# Substitutions in a minibinder against the XerC core-binding domain

The target was the core-binding domain of the tyrosine recombinase XerC from Bifidobacterium longum subsp. infantis.

Target sequence: TQFDGDIDSFVSYLKSNRGLSANTLKAYRADLTACLHLFELRGVTDLNEITLDDLRSWMAVESRDHARSSMARKTVAVRGFFAWAY

Starting minibinder, 74 residues: QTFAEAVKDEGDFDVISRVFDESSDAIVAALDEAEAAGNEEIVDELFEEFVELADEFFADLLEAIRRRREEKQQ

Co-folded model of the target and the binder:
């Protein structure tokens, strides 16, 4: 996706600054890729175009197919990405 | 860092983010424990609480991002 570079930078930041396991970093990368890909399919070309409704829709879509703790972890990862990008 | 302190520092994005991270970490840990125990009622309750927390903080986060973008474009 067009955001792969930003995701790579964020994951590298987490690896260097948080000491997260390789499995956790792989999960974060996958979660962010899926989330931002969903937004790209809706025509988003800039992170600043993302609305609260986009995020609510993403949470609703993901919660149908995933365990609650998995969804919560995905939400934390996405939140961290946007906070880091800010 | 408490929620009241984050509100007092209105507009301080880093502090608000820290408050969310601390609150969400606690809920996620409790969710993991409840799921391992098979207690679906507690899992459902905690997840609803987490979603409400996330929705509130995403609204604040996106507004802060929008505000910063406008400042840079002046």
């Amino acid at each position: 996706t067009q955001f792969d570079g930003d995701i790579d930078s964020f994951v590298s930041y987490l690896k260097s600054n948080r000491g997260l396991s390789a499995n956790t970093l792989k999960a974060y990368r996958a979660d962010l890729t899926a989330c931002l890909h969903l937004f790209e399919l809706r025509g988003v070309t800039d992170l600043n175009e993302i609305t609260l409704d986009d995020l609510r829709s993403w949470m609703a879509v993901e919660s149908r197919d995933h365990a609650r703790s998995s969804m919560a972890r995905k939400t934390v990862a996405v939140r961290g990405f946007f906070a880091w990008a800010y | 860092q408490t929620f009241a302190e984050a509100v007092k520092d209105e507009g301080d994005f880093d502090v608000i983010s820290r408050v969310f991270d601390e609150s969400s970490d606690a809920i996620v840990a409790a969710l993991d424990e409840a799921e391992a125990a098979g207690n679906e009622e507690i899992v459902d309750e905690l997840f609803e609480e987490f979603v409400e927390l996330a929705d509130e903080f995403f609204a604040d986060l996106l507004e802060a991002i929008r505000r910063r973008r406008e400042e840079k474009q002046q």

The mostly helical site on the target combined arginines (R56, R68, R73, R79) with nonpolar and aromatic residues such as L52, L55, A72, F82 and Y86. The binder faced it with helices 2 and 3.

Each mutant was built from the best design so far, called the template, and compared with it. All structures and changes in binding described here were predicted, and none was measured. Substituted positions always belong to the binder.

## F13T, F58K and I65Y

Combining F to T at position 13, F to K at position 58 and I to Y at position 65 was computed to be unfavorable. In the template, F13 and I65 lay against target Y86, and F58 against target L55 and R79. The mutant could not be placed reliably. A lysine between a leucine and an arginine was a plausible liability, though its effect was not isolated.

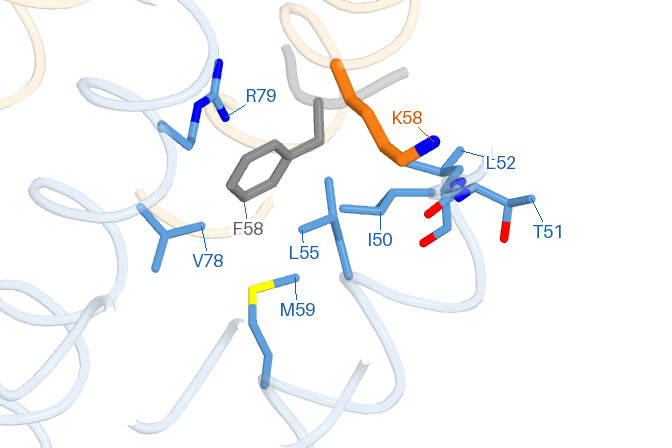
F to K at position 58, with the old side chain in gray, the new one in orange and target residues, including L55 and R79, in blue. Only one of the repeated predictions is pictured each time, with dashes for its possible hydrogen bonds; only those that persist from model to model count as bonds in the text.

## L62I and R68S

L to I at position 62 with R to S at position 68 left predicted binding about the same, so the template was kept. L62 had rested on target T51 and L52, whereas isoleucine, which branches nearer the backbone, only grazed that patch. Serine still reached target Y86, while binder S17 lost its hydrogen bond to target R79.

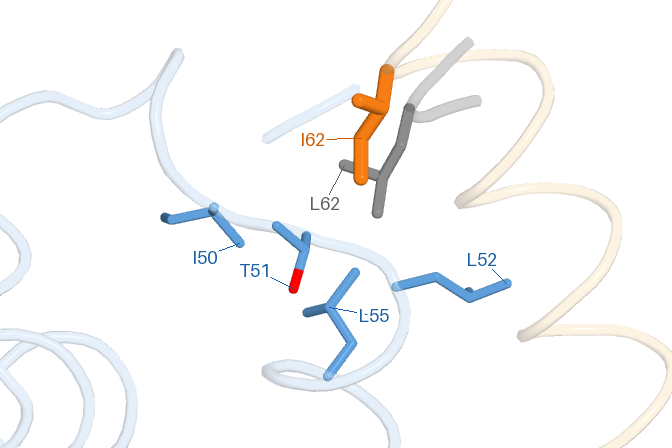
L to I at position 62, beside target I50, T51, L52 and L55.

## L31F and L61R

The mutant carrying L to F at position 31 and L to R at position 61 underperformed in silico. L31 had fitted against target R68 and S69, and L61 against target F82. No trustworthy structure emerged, so crowding by the larger ring and a charge facing nonpolar surface remained only possible explanations.

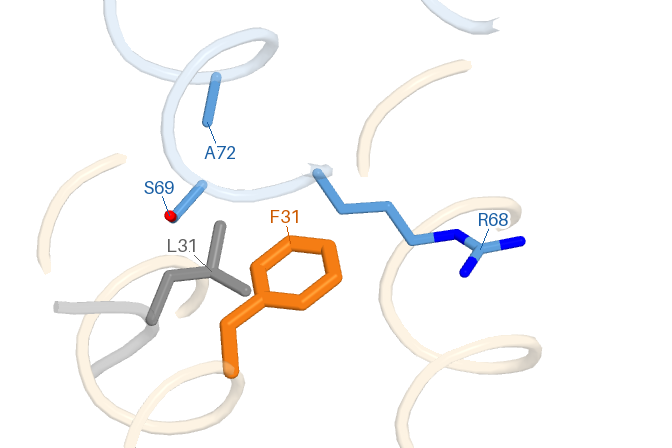
L to F at position 31, near target R68, S69 and A72.

## L46A and E52R

L to A at position 46 and E to R at position 52 were together computed to be neutral and were not retained. Neither helix 3 position touched the target consistently, before or after, which may explain why even a charge reversal was tolerated. Elsewhere, binder S17 gained a backbone hydrogen bond with target R79.

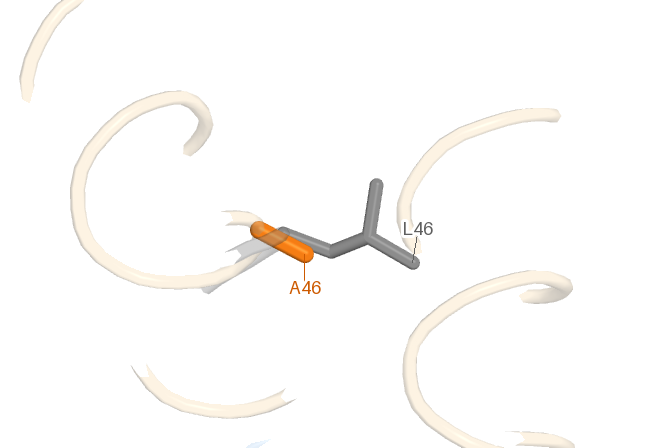
L to A at position 46, with no target residue near enough to draw.

## L46A, F47Y and I65V

With L to A at position 46, F to Y at position 47 and I to V at position 65, the mutant matched the template in silico and was set aside. A46 stayed off the interface, Y47 kept the ring's contacts with target R68 and M71, and the smaller V65 still met target Y86. Binder L62 also reached that tyrosine, and binder R69 hydrogen-bonded to target N48, without net benefit.

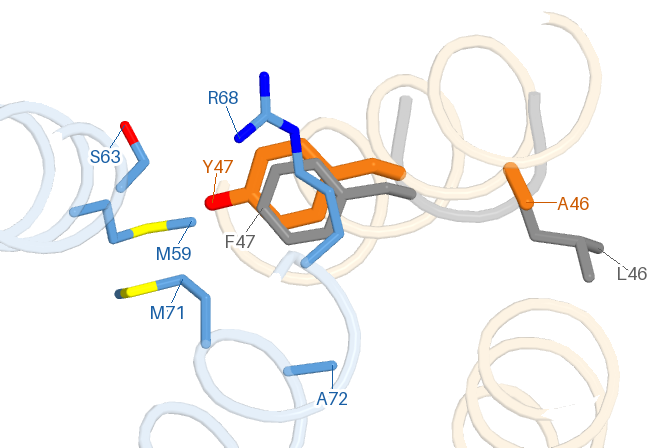
F to Y at position 47 and L to A at position 46, with target residues including R68 and M71.

## F47Y, F50M and I65E

F to Y at position 47, F to M at position 50 and I to E at position 65 made little predicted difference, and the template stood. Y47 again lay on target R68 and M71. The flexible, nonpolar methionine held target A72 and T75 but gave up V76. Even glutamate at position 65 leaned on target Y86, as did binder L62, suggesting that position 65 was permissive.

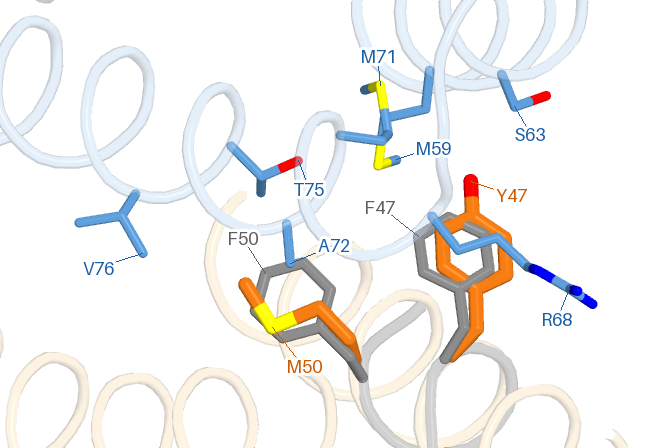
F to Y at position 47 and F to M at position 50, facing target R68, M71, A72, T75 and V76.

## V28I and D60K

V to I at position 28 plus D to K at position 60 was computed to be favorable, and this mutant became the template. On helix 2, valine had touched target A72, and isoleucine, one carbon larger, extended to target R73 as well. Position 60 made no lasting contact in either form, and the salt bridge from binder D44 to target R68 was lost. Fuller packing was a reasonable explanation, but the substitutions were not tested separately.

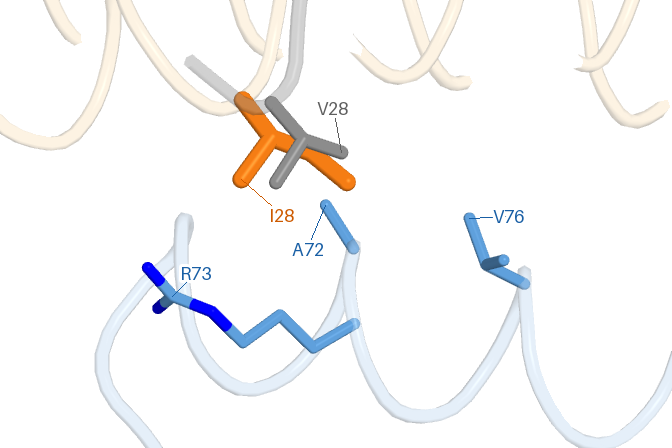
V to I at position 28, beside target A72, R73 and V76.

## F50T, F57E and L62W

F to T at position 50, F to E at position 57 and L to W at position 62 gave what was expected to be a much weaker binder. The original helix 3 residues had covered a long stretch of the target: F50 on A72, T75 and V76, F57 on R79, and L62 on T51, L52 and L55. The mutant had no dependable binding geometry. Removing aromatic rings while inserting a bulky tryptophan may have disrupted that whole face.

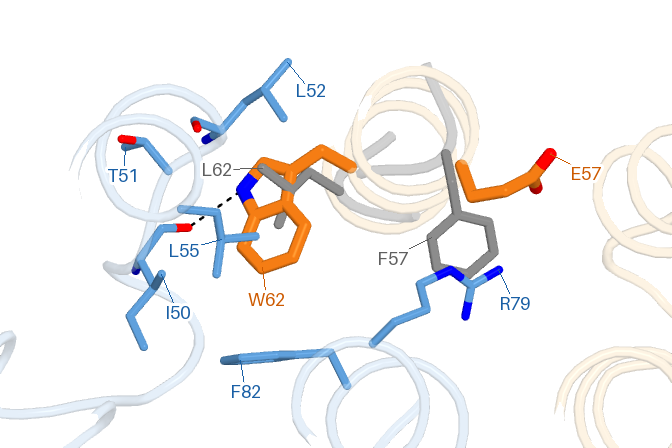
L to W at position 62 and F to E at position 57, with target T51, L52, L55 and R79.

## L31I and D32E

No appreciable change was predicted for L to I at position 31 with D to E at position 32, and the pair was not adopted. Isoleucine preserved the packing on target R68 and S69. Glutamate kept the salt bridge to target R73 but traded a hydrogen bond with target S69 for simple contact. Binder F58 additionally touched target L52.

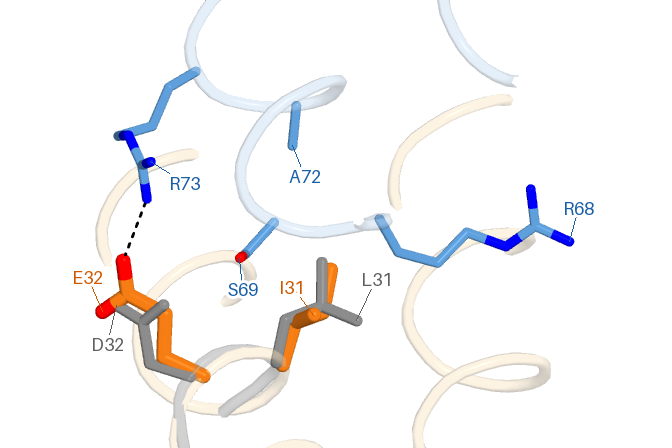
L to I at position 31 and D to E at position 32, near target R68, S69 and R73.

## F57K and A64E

F to K at position 57 together with A to E at position 64 underperformed in silico. F57 had lain against target R79, and A64 against target Y86. The mutant's placement was too uncertain to read contacts from. Lysine may have repelled the arginine, or glutamate may have suited alanine's small space poorly.

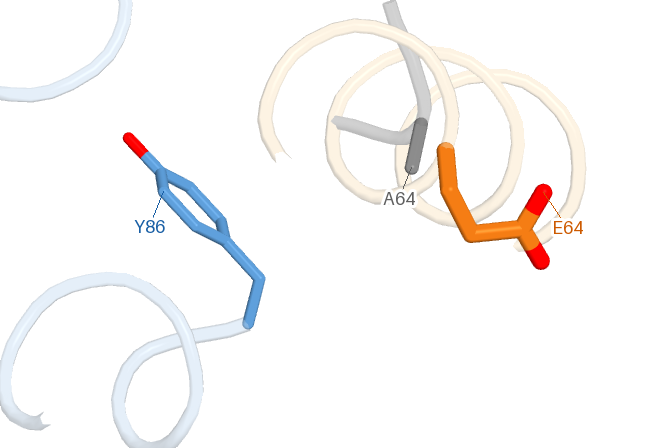
A to E at position 64, next to target Y86.

## R18Q and F57R

R to Q at position 18 and F to R at position 57 were jointly computed to be unfavorable. No reliable complex was obtained. Because binder R18 had made no stable contact, suspicion fell on position 57, where a positive charge replaced a ring lying on the positive target R79.

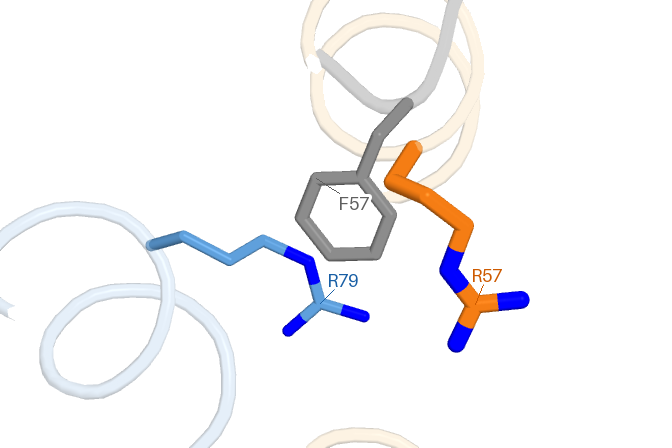
F to R at position 57, next to target R79.

## D32E and F57Y

The mutant with D to E at position 32 and F to Y at position 57 outperformed the template in silico and replaced it. E32 kept the salt bridge to target R73 without aspartate's hydrogen bond to target S69, and Y57 kept a ring on target R79. Binder S17 lost its hydrogen bond to that arginine. Since E32 had earlier been part of a neutral pair, tyrosine was the likelier contributor, although the contacts did not explain the gain.

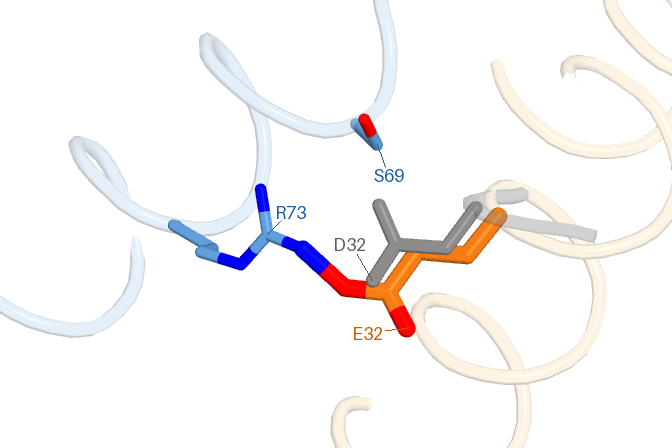
D to E at position 32, with target S69 and R73.

## E35Q, L61A and R69Q

A weaker binder was expected from E to Q at position 35, L to A at position 61 and R to Q at position 69. E35 had hydrogen-bonded to the target backbone at R68 and S69 and to the S69 side chain, but glutamine kept only the bonds to S69. Alanine lost leucine's packing on target F82 and Y86, and binder A64 and R68 also let go of Y86. Position 69 only brushed target N48 either way, so the losses around positions 35 and 61 probably mattered more.

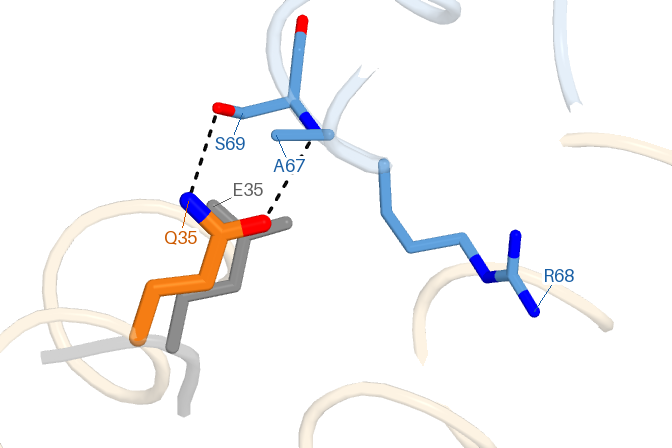
E to Q at position 35, beside target A67, R68 and S69.

## S17N, D44E and I65Y

S to N at position 17, D to E at position 44 and I to Y at position 65 were computed to be favorable as a set and were carried forward. N17 hydrogen-bonded to target R79 and E44 formed a salt bridge with target R68, where their shorter predecessors had hardly reached. I65 had touched only target Y86, whereas tyrosine spread over L47, N48, F82 and Y86 and bonded to the backbone of the last two. Added reach at any of these positions could have helped.

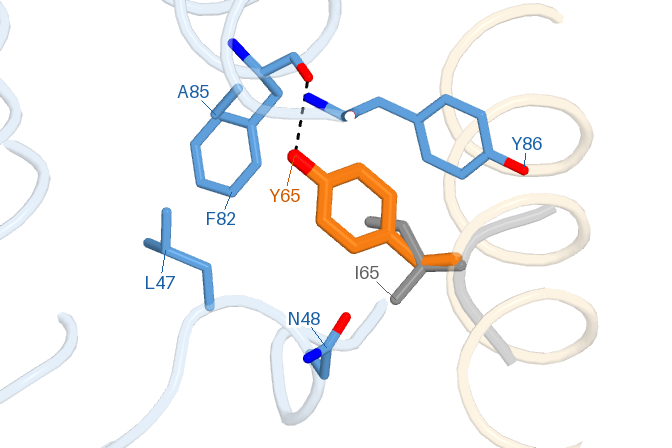
I to Y at position 65, among target L47, N48, F82 and Y86.

## T2S, A26E and A64L

Introducing T to S at position 2, A to E at position 26 and A to L at position 64 was predicted to weaken binding. Positions 2 and 26 had no persistent target contact. Alanine's packing and backbone hydrogen bond with target Y86 vanished with leucine, and binder Y65 lost hold of target F82. Binder L61 and L62 gained contact with target Y86, suggesting that the larger residue had shifted this end of helix 3.

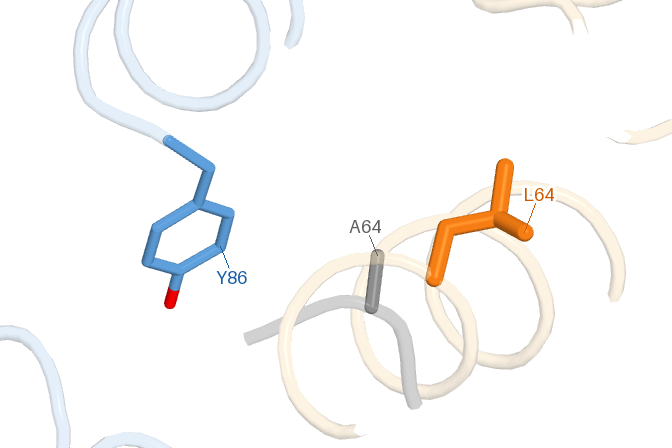
A to L at position 64, next to target Y86.

## L31I and L46A

L to I at position 31 with L to A at position 46 performed like the template in silico and was not kept. Isoleucine reproduced leucine's contacts with target R68 and S69, and position 46 remained disengaged, in line with the earlier mutants carrying either substitution.

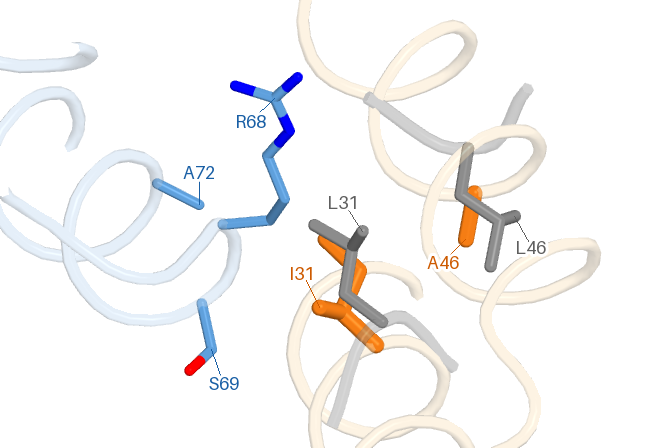
L to I at position 31 and L to A at position 46, with target R68, S69 and A72.

## S23R, V43T and Y65A

S to R at position 23, V to T at position 43 and Y to A at position 65 yielded an expected stronger binder, which became the template. Position 23 stayed clear of the target, and threonine touched target R68 as valine had. Alanine surrendered tyrosine's network except for packing on target Y86, and binder A64 lost its hold there. Meanwhile, binder L61 and L62 settled onto Y86, and binder R69 hydrogen-bonded to target N48. This rearrangement may have compensated, a reminder that a residue rich in contacts can still be dispensable.

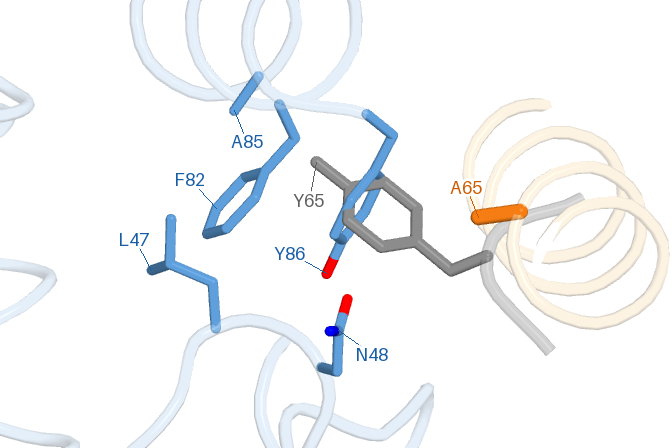
Y to A at position 65, among target L47, N48, F82 and Y86.

## Y57E, F58Y and A59F

The combination of Y to E at position 57, F to Y at position 58 and A to F at position 59 was computed to be strongly unfavorable. Glutamate lost the ring's contact with target R79 despite its complementary charge. Y58 kept target T75 and R79 but not L55, which F59 now covered along with L52. Binder L61 came away from target F82 and Y86. Both the missing ring and the added bulk may have unseated the helix.

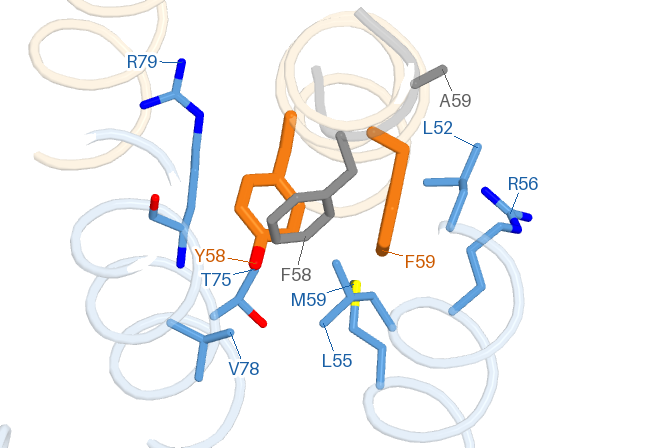
F to Y at position 58 and A to F at position 59, facing target L52, L55, T75 and R79.

## I27L and L31I

I to L at position 27 paired with L to I at position 31 underperformed in silico. Position 27 had no regular contact with the target, and I31 still met target R68 and S69, so the contacts offered no explanation. As I31 had appeared in neutral mutants, L27 may have disturbed the binder's own packing.

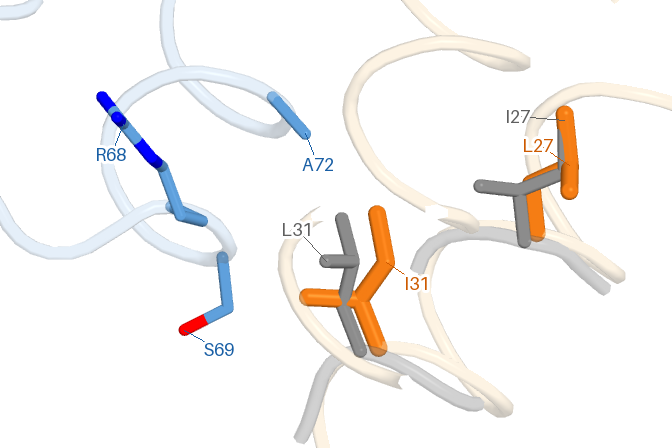
L to I at position 31 and I to L at position 27, with target R68, S69 and A72.

## The resulting design

The best design was the template that took up R23, T43 and A65, and it was expected to be a far stronger binder than the start. It also carried N17, I28, E32, E44, Y57 and K60 from earlier templates.

Final sequence: QTFAEAVKDEGDFDVINRVFDERSDAIIAALEEAEAAGNEEITEELFEEFVELADEYFAKLLEAARRRREEKQQ

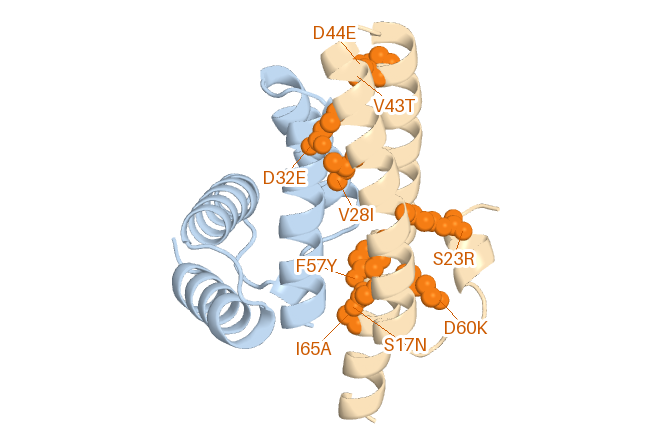
The whole final complex, with the target in pale blue, the binder in pale orange and side chains that differ from the start as orange spheres.

## What this target wants from a binder

The predictions favored acidic partners for the target's arginines: binder D21 for R79, E32 for R73, E44 for R68 and D55 for R56. Hydrogen bonds ran from binder E35 to target R68 and S69, from binder N17 to target R79, and from binder R69 to target N48.

Packing was best supplied by aliphatic side chains at binder positions 28, 31, 61 and 62 and rings at 20, 47, 50, 57 and 58, although methionine was tolerated at 50. Near target Y86, alanine suited position 64, while position 65 accepted varied side chains and did not need a large one.

The clearest thing to avoid was a charge in place of the ring at position 57, since every such mutant underperformed in silico, whichever the sign. The predictions also disfavored mutants with lysine at 58, arginine or alanine at 61, threonine at 50, glutamine at 35, leucine at 27, or extra bulk at 31, 59, 62 or 64. All of these came with other substitutions, so each individual preference remains an inference.